Nanobody substitutions against an LprI family lysozyme inhibitor

The target is a lysozyme inhibitor LprI family protein from the Enterobacter cloacae complex.

Target sequence: MMSSPMFRQVRNIVLALLLLPPGTVSAASFTCAGVTAQDEKAICADRELSEKDVRMATTLDMLRKVVLMGGRGALQDEQAAWLQKRQACGDNTVCLSHLYDDRIDELNDQYQHIVASFNR

Starting nanobody, numbered sequentially along the chain: QVQLVESGGGLVQAGGSLRLSCAASRRITISFIMAWFRQAPGKEREFVAKIELLDGSTTYGDSVKGRFTISRDNAEYLVYLQMDSLKPEDTAVYYCAAKYAIFDGDITEENGYWGQGTQVTVSS

This is the structural model for those sequences.
Amino acid sequence: MMSSPMFRQVRNIVLALLLLPPGTVSAASFTCAGVTAQDEKAICADRELSEKDVRMATTLDMLRKVVLMGGRGALQDEQAAWLQKRQACGDNTVCLSHLYDDRIDELNDQYQHIVASFNR
Amino acid sequence: QVQLVESGGGLVQAGGSLRLSCAASRRITISFIMAWFRQAPGKEREFVAKIELLDGSTTYGDSVKGRFTISRDNAEYLVYLQMDSLKPEDTAVYYCAAKYAIFDGDITEENGYWGQGTQVTVSS
Repeated sequence: MMSSPMFRQVRNIVLALLLLPPGTVSAASFTCAGVTAQDEKAICADRELSEKDVRMATTLDMLRKVVLMGGRGALQDEQAAWLQKRQACGDNTVCLSHLYDDRIDELNDQYQHIVASFNR
Repeated sequence: QVQLVESGGGLVQAGGSLRLSCAASRRITISFIMAWFRQAPGKEREFVAKIELLDGSTTYGDSVKGRFTISRDNAEYLVYLQMDSLKPEDTAVYYCAAKYAIFDGDITEENGYWGQGTQVTVSS
């Protein structure tokens, strides 16, 4: 009577933890597990690009909360178009890095314009 | 912050052509609406042309339709105003302006970026 269900359960829990892929931690705007697009693969594989994606997505979310109703539609359309440009970079990390830097600066500038209007 | 610098102004005879350039301090992205305005001495500032960079659509003031063309450089730092069939009435300081599309209404000092202007003088 050496077969303990508790010993098999502990082994299965440990194996499940060891089998978690590194990509189960999502970049802020998408999960990395199972991505097939070349740009997403490159972003997930590069810590600096993943950090830029988190910063871009966070900045976008903050901006979305402070724009007026008409501006939210424009922001959504712009983000969709920007994602197409990101996809066109493929796995080119220089292209991706440049695109993220420009987008982050742009989103921050738009946010600062709104903040400045409150301080008039 | 975006800085805009106009160039290409000067003196030209009526019927002639000029091309104005607007250089941006950073990449002009799909989020922008770019425009040209002009102001003659003693007159109010007049809309000339705009381009919406998301879809490339263009709009022109009635006084310049068919004569002026707004376009952008593929390198994404320049916007052009091609001015053909120039008239003495086109004499003005020409201003480049930019606004993010998320802000409603016309480009203003509060919601946009403006260059310092370039003089265009059309002699008869």

Every structure and binding outcome here is a computational prediction rather than a measurement.

1. Problem: In the binder's CDR3, Y100 lies against target E106, D109 and Q110 and hydrogen-bonds to D109, while F103 rests on target H113 and I114. If the binder carries Y100H+F103L, does its predicted binding get stronger? Solution: No, it weakens sharply, and the starting design remains the parent. The candidate has no reliable placement on the target. Both side chains shrink, and histidine may not reach the tyrosine's partners, but this pair cannot show which substitution matters.

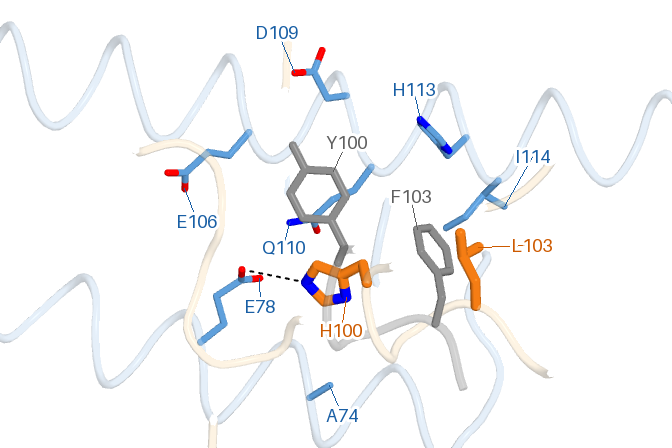
Y100H+F103L near target E106, D109, Q110, H113 and I114, with old side chains gray, new ones orange and target residues blue. Throughout, dashed lines are the polar contacts of just the one model drawn; the description keeps to bonds found in a majority of the models.

2. Problem: Binder I30 in CDR1 sits against target E78, A81 and W82, and binder E52 in CDR2 has no stable contact. Is I30A+E52K likely to hurt the interaction? Solution: No, it is predicted to help, and this candidate becomes the parent. A30 only grazes E78 and A81, and K52 finds no steady partner. The contacts do not explain the gain, although added positive charge might suit this acidic face of the target.

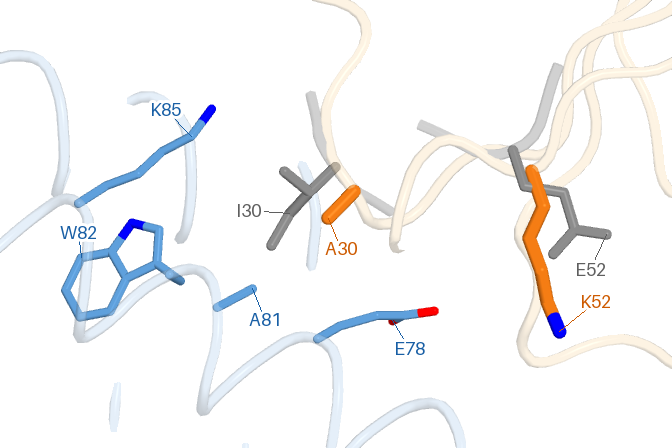
I30A+E52K with target E78, A81, W82 and K85.

3. Problem: Binder A30 grazes target E78 and A81. In CDR3, I102 nestles against target A74, L75 and Q110, while the binder's E109 has no steady partner. What happens to binding with A30S+I102V+E109D? Solution: Predicted binding decreases greatly, so the parent stays. No convincing complex forms. Only I102 has substantial contacts, which makes its lost carbon a plausible but unproven cause.

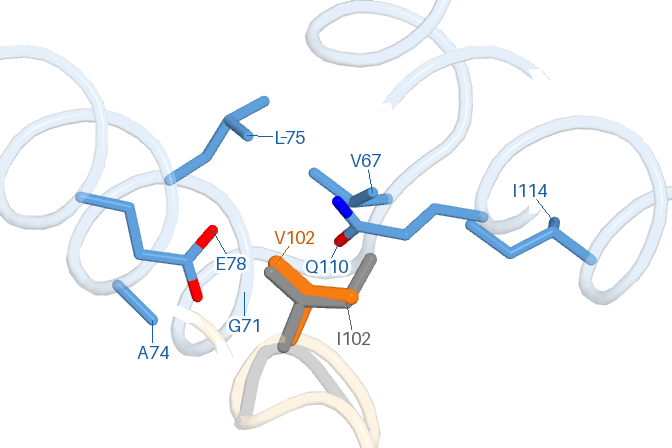
I102V among target V67, A74, L75, Q110 and I114.

4. Problem: Binder L53 in CDR2 makes no lasting contact, and binder F103 lies on target H113 and I114. Would L53A+F103L strengthen binding? Solution: Yes, it is predicted to, and both substitutions carry forward. A53 remains unengaged, and L103 rests on H113. Binder T29 gains contact with target E106 and binder I102 with target L63, though binder Y113 loses its hydrogen bond to target H113. The loops may settle more snugly. Since F103L is tolerated here, Y100H becomes the likelier cause of the loss in candidate 1.

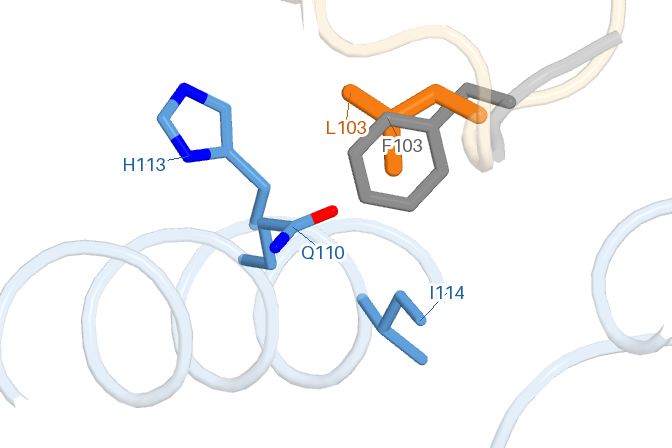
F103L beside target Q110, H113 and I114.

5. Problem: Binder A30 skims target E78 and A81, and binder I102 now touches target L63, A74, L75, Q110 and I114. Is A30I+I102V likely to harm the interaction? Solution: Yes, the predicted harm is large, and the parent is kept. I30 regains its original contacts with E78, A81 and W82, but V102 lies only against V67 and L75. Binder Y100 also slips off target E106, and new polar contacts elsewhere do not compensate. Valine probably fills the largely hydrophobic patch less well, although undoing I30A may contribute.

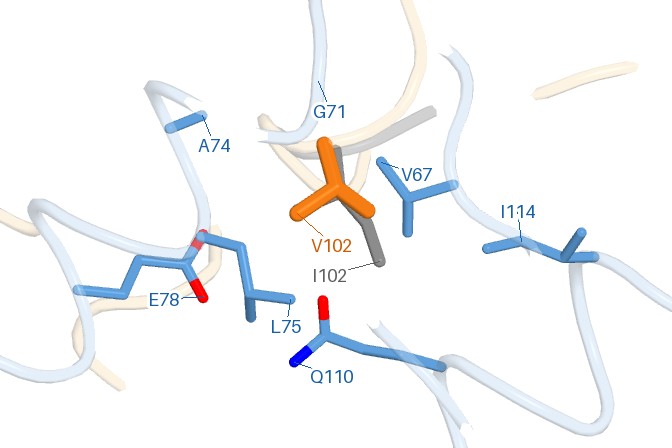
I102V with target V67, G71, A74, L75 and I114.

6. Problem: Binder S31 in CDR1 hydrogen-bonds to target E78, R103 and E106. Binder Y100 spans target E106, D109, Q110 and H113, bonding to D109, and binder L103 touches H113. How does binding respond to S31N+Y100N+L103Q? Solution: It falls steeply in the prediction, leaving the parent in place. The binder's position becomes uncertain. Amides can form hydrogen bonds, but these probably reproduce neither the compact serine's geometry nor the nonpolar surfaces of tyrosine and leucine.

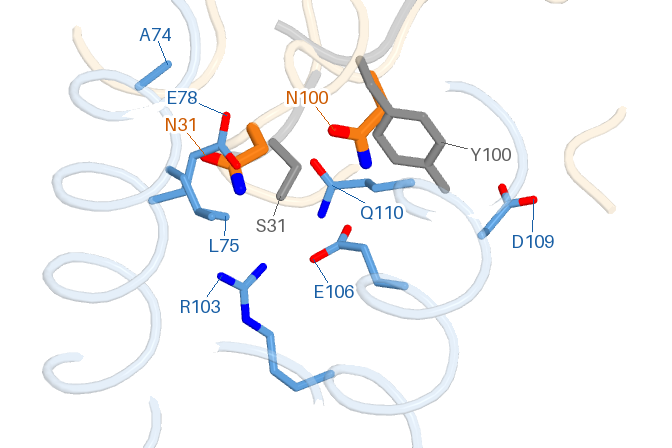
S31N+Y100N, laid onto the parent's pose, near target E78, R103, E106, D109 and Q110.

7. Problem: Binder F32 in CDR1 brushes target E106. In CDR3, D104 brushes target L68 and D106 has no regular contact. With F32Y+D104N+D106P, does binding get stronger? Solution: Yes, modelled binding strengthens, and this becomes the parent. Y32 and N104 keep the same faint contacts, and P106 makes no steady one, so contacts offer no explanation. Removing two negative charges may ease the approach to an acidic surface, and proline may stiffen the loop, but neither effect is isolated.

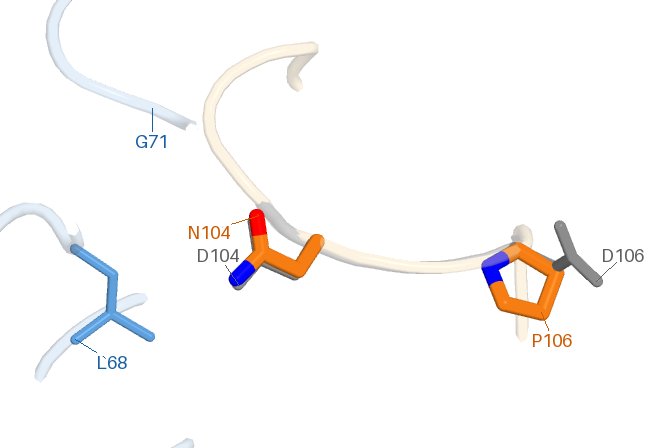
D104N+D106P near target L68 and G71.

8. Problem: Binder R26 in CDR1 forms a salt bridge with target D105. Binder Y100 and Y113, both in CDR3, hydrogen-bond to target D109 and lean on target H113. Would R26L+Y100R+Y113H hurt the interaction? Solution: Yes, it is expected to hurt badly, and the parent stands. No dependable binding arrangement emerges. Leucine cannot make the salt bridge, and both tyrosines go at once. Arginine might seem suited to the nearby acids, but its charge does not rescue this combination.

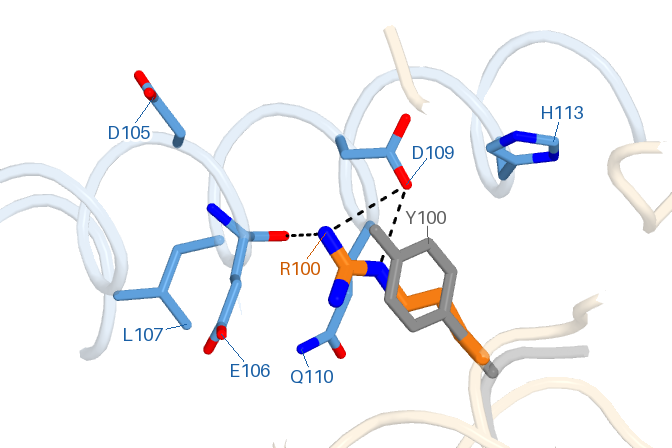
Y100R near target D105, E106, D109, Q110 and H113.

9. Problem: Binder R27 in CDR1 sits close to the similarly charged target K85. Binder Y100 covers target E106, D109, Q110 and H113, and binder I102 fills the patch around target L75. Suppose R27T+Y100T+I102V is introduced: what happens to binding? Solution: Computed binding drops greatly, and the parent is unchanged. The complex is left poorly defined. Any relief of repulsion at K85 is probably outweighed by shortening two well-connected CDR3 side chains.

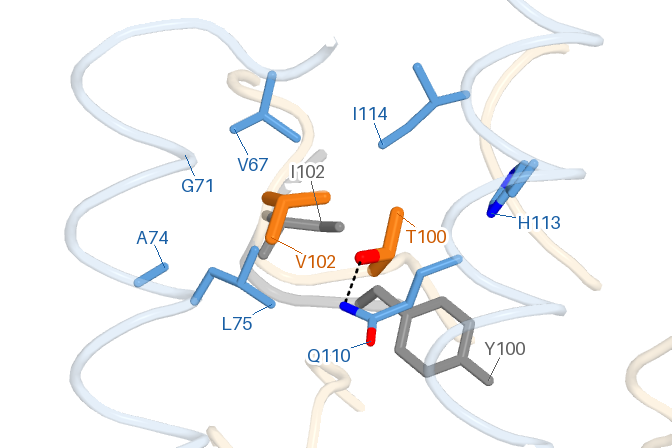
Y100T+I102V with target A74, L75, Q110, H113 and I114.

10. Problem: Binder S31 hydrogen-bonds to target E78, R103 and E106, while binder Y113 bonds to target D109 and rests on target H113. If the binder carries S31T+Y113S, does it bind more strongly? Solution: No, it is predicted to bind far more weakly, so neither is kept. T31 retains the E78 bond and adds one to Q110, but loses those to R103 and E106. S113 has no steady contact, and the backbone bond from binder Q1 to target D109 disappears. Both substitutions keep a hydroxyl, which suggests that its placement and the shape around it matter.

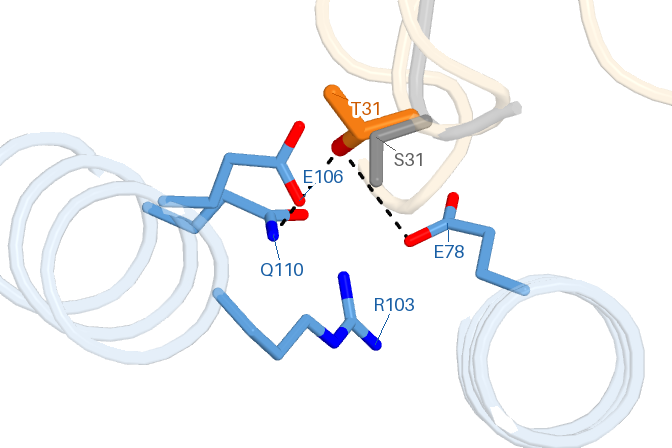
S31T among target E78, R103, E106 and Q110.

11. Problem: Binder R26 pairs with target D105, binder Y100 lies along the target helix from E106 to H113, and binder I102 contacts the patch around target L75. Is R26L+Y100S+I102V likely to damage the interaction? Solution: Yes, severe damage is predicted, and the parent remains. The candidate finds no trustworthy position. It gives up a charge pair, an aromatic ring and some hydrophobic bulk together, so the cost cannot be apportioned.

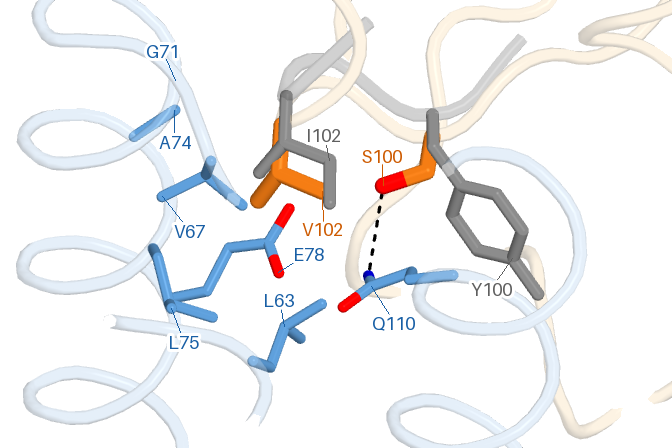
Y100S+I102V near target L63, A74, L75, E78 and Q110.

12. Problem: Binder L103 lies against target H113 and I114, and the binder's E110 in CDR3 just reaches target R120. What does L103N+E110H do to binding? Solution: Predicted binding decreases greatly, and both substitutions are dropped. N103 touches only I114, and binder H110 grazes target H113. Binder Y100 loses contact with H113, although binder Y113 gains a hydrogen bond to it. Phenylalanine and leucine both sit well at 103, so a polar amide probably suits this surface less, though losing the glutamate near R120 may also count.

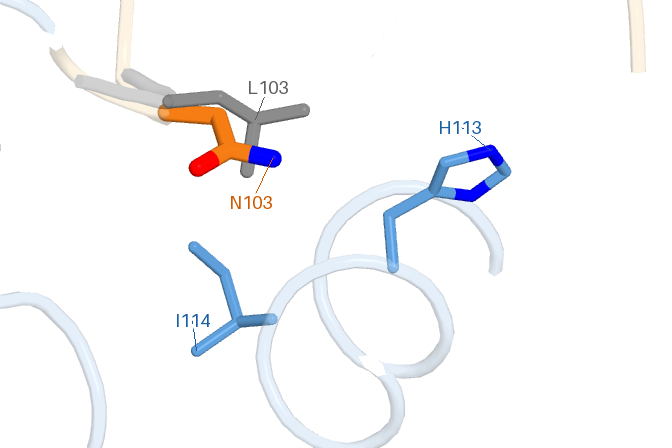
L103N beside target H113 and I114.

13. Problem: Binder Y100 contacts target E106, D109, Q110 and H113, with a hydrogen bond to D109, and binder E110 skims target R120. Would Y100L+E110D make binding stronger? Solution: No, it is predicted to become much weaker, and the parent holds. The binder cannot be placed with confidence. E110D is a conservative change at the margin, so the likelier cause is leucine, which has neither tyrosine's flat ring nor its hydroxyl.

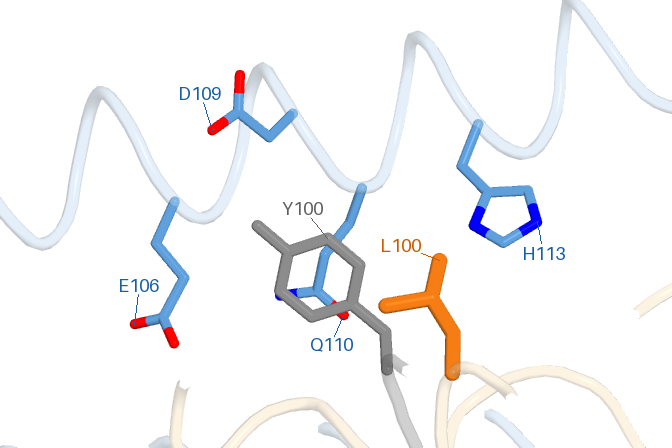
Y100L with target E106, D109, Q110 and H113.

14. Problem: Binder L54 in CDR2 rests on target D77, and binder Y100 lies across target E106, D109, Q110 and H113. Is L54I+Y100S likely to hurt? Solution: Yes, the prediction is much poorer, and the parent is retained. No clear binding mode appears. Isoleucine preserves leucine's size and hydrophobicity, so suspicion falls on S100, which is probably too short to replace the tyrosine's contacts.

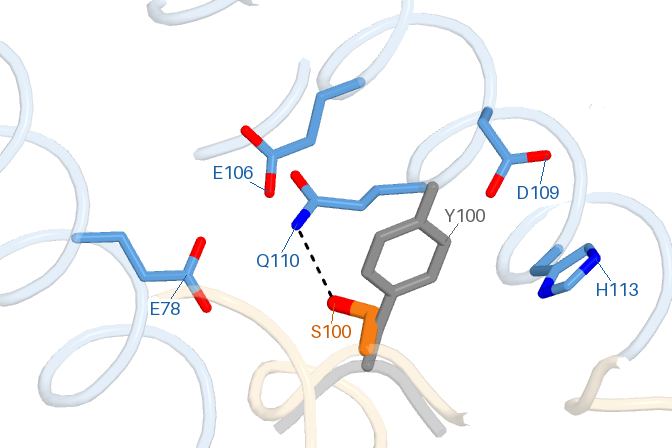
Y100S near target E78, E106, D109, Q110 and H113.

15. Problem: Binder Y32 lightly touches target E106, and binder L54 leans on target D77. With Y32W+L54S introduced, what happens to binding? Solution: Predicted binding decreases, clearly but not drastically, and the parent stays. W32 still only brushes E106, while S54 makes scant contact with D77. Binder S31 shifts its packing from target E78 to E106, and binder Q1 loses its bond to target D109. The larger ring seems to add little, and serine gives up surface that leucine covers.

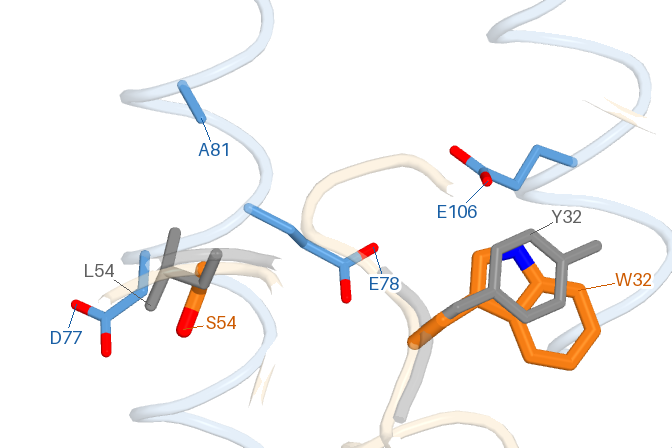
Y32W+L54S with target D77, E78, A81 and E106.

16. Problem: Binder L54 touches target D77, while binder Y100 hydrogen-bonds to target D109 and lies against its helical neighbors. If the binder carries L54S+Y100L, does binding strengthen? Solution: No, modelled binding weakens greatly, and the parent is kept. The docking becomes unreliable. Candidate 15 stays docked with L54S, whereas candidate 13 with Y100L does not, which again points to the missing tyrosine.

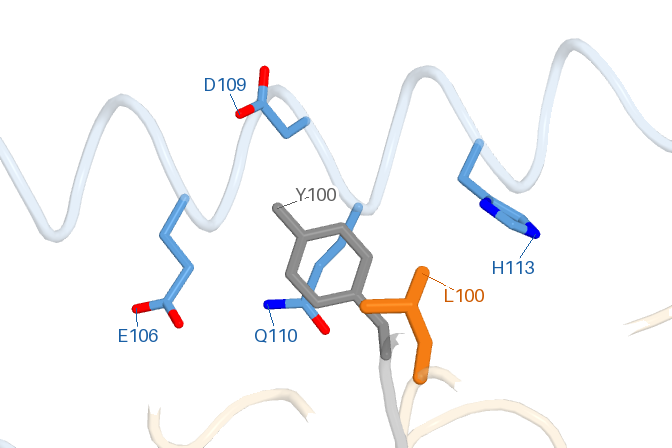
Y100L beside target E106, D109, Q110 and H113.

17. Problem: Binder T29 in CDR1 rests against target E106 and hydrogen-bonds to it. In CDR3, A101 grazes target E78 and E110 grazes target R120. Is T29K+A101N+E110Y likely to hurt the interaction? Solution: Yes, a large loss is predicted, and the parent stays. K29 forms a salt bridge and a backbone hydrogen bond with target D102, but no longer bonds to E106. N101 skims A74 and E78, and Y110 makes a backbone hydrogen bond with R120. Binder R26 switches from target D105 to D109, and binder S31 loses its bond to E78. The new pairings may pull CDR1 out of a better arrangement.

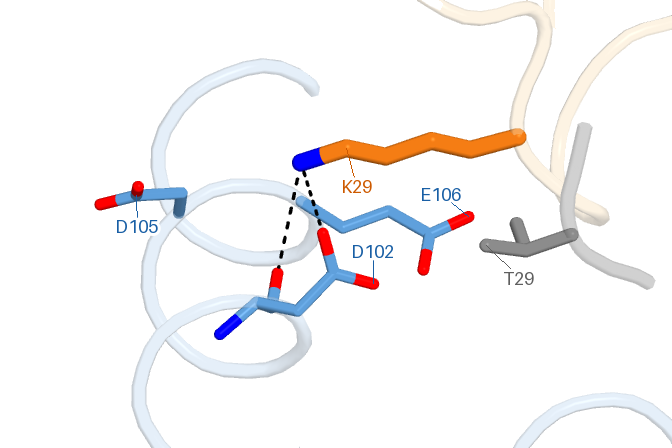
T29K near target D102, D105 and E106.

The best design is candidate 7, which carries I30A+F32Y+E52K+L53A+F103L+D104N+D106P. Its interface is modelled with confidence, and its predicted binding is far better than the starting design's.

Final sequence: QVQLVESGGGLVQAGGSLRLSCAASRRITASYIMAWFRQAPGKEREFVAKIKALDGSTTYGDSVKGRFTISRDNAEYLVYLQMDSLKPEDTAVYYCAAKYAILNGPITEENGYWGQGTQVTVSS

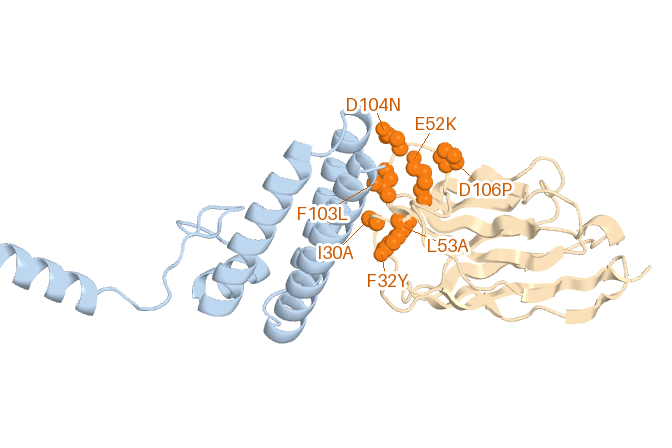
The whole final complex, with the target pale blue, the binder pale orange and side chains that differ from the start as orange spheres.

Against this target, the predictions favor tyrosine at binder position 100, lying along target E106, D109, Q110 and H113 and hydrogen-bonding to D109. Every candidate that replaces it loses a well-defined complex, although each also carries other substitutions. They likewise favor isoleucine at 102 for the patch around target L63, A74, L75 and I114, a hydrophobic side chain such as leucine at 103 against target H113 and I114, and tyrosine at 113 for target D109 and H113.

In CDR1, the favored residues are the small hydroxyl-bearing S31 and T29, which bond to target E106, with S31 also reaching E78 and R103. Binder R26 pairs with target D105, binder L54 covers target D77, and the framework adds Q1 at target D109 and E76 at target K85.

The predicted gains come from grouped substitutions that leave these positions largely intact, trimming bulk at binder 30, 53 and 103 and removing acids at 52, 104 and 106. The predictions argue against replacing either interface tyrosine, shortening I102, placing an amide at 103, enlarging S31, or trading the CDR1 hydrogen bonds for new salt bridges.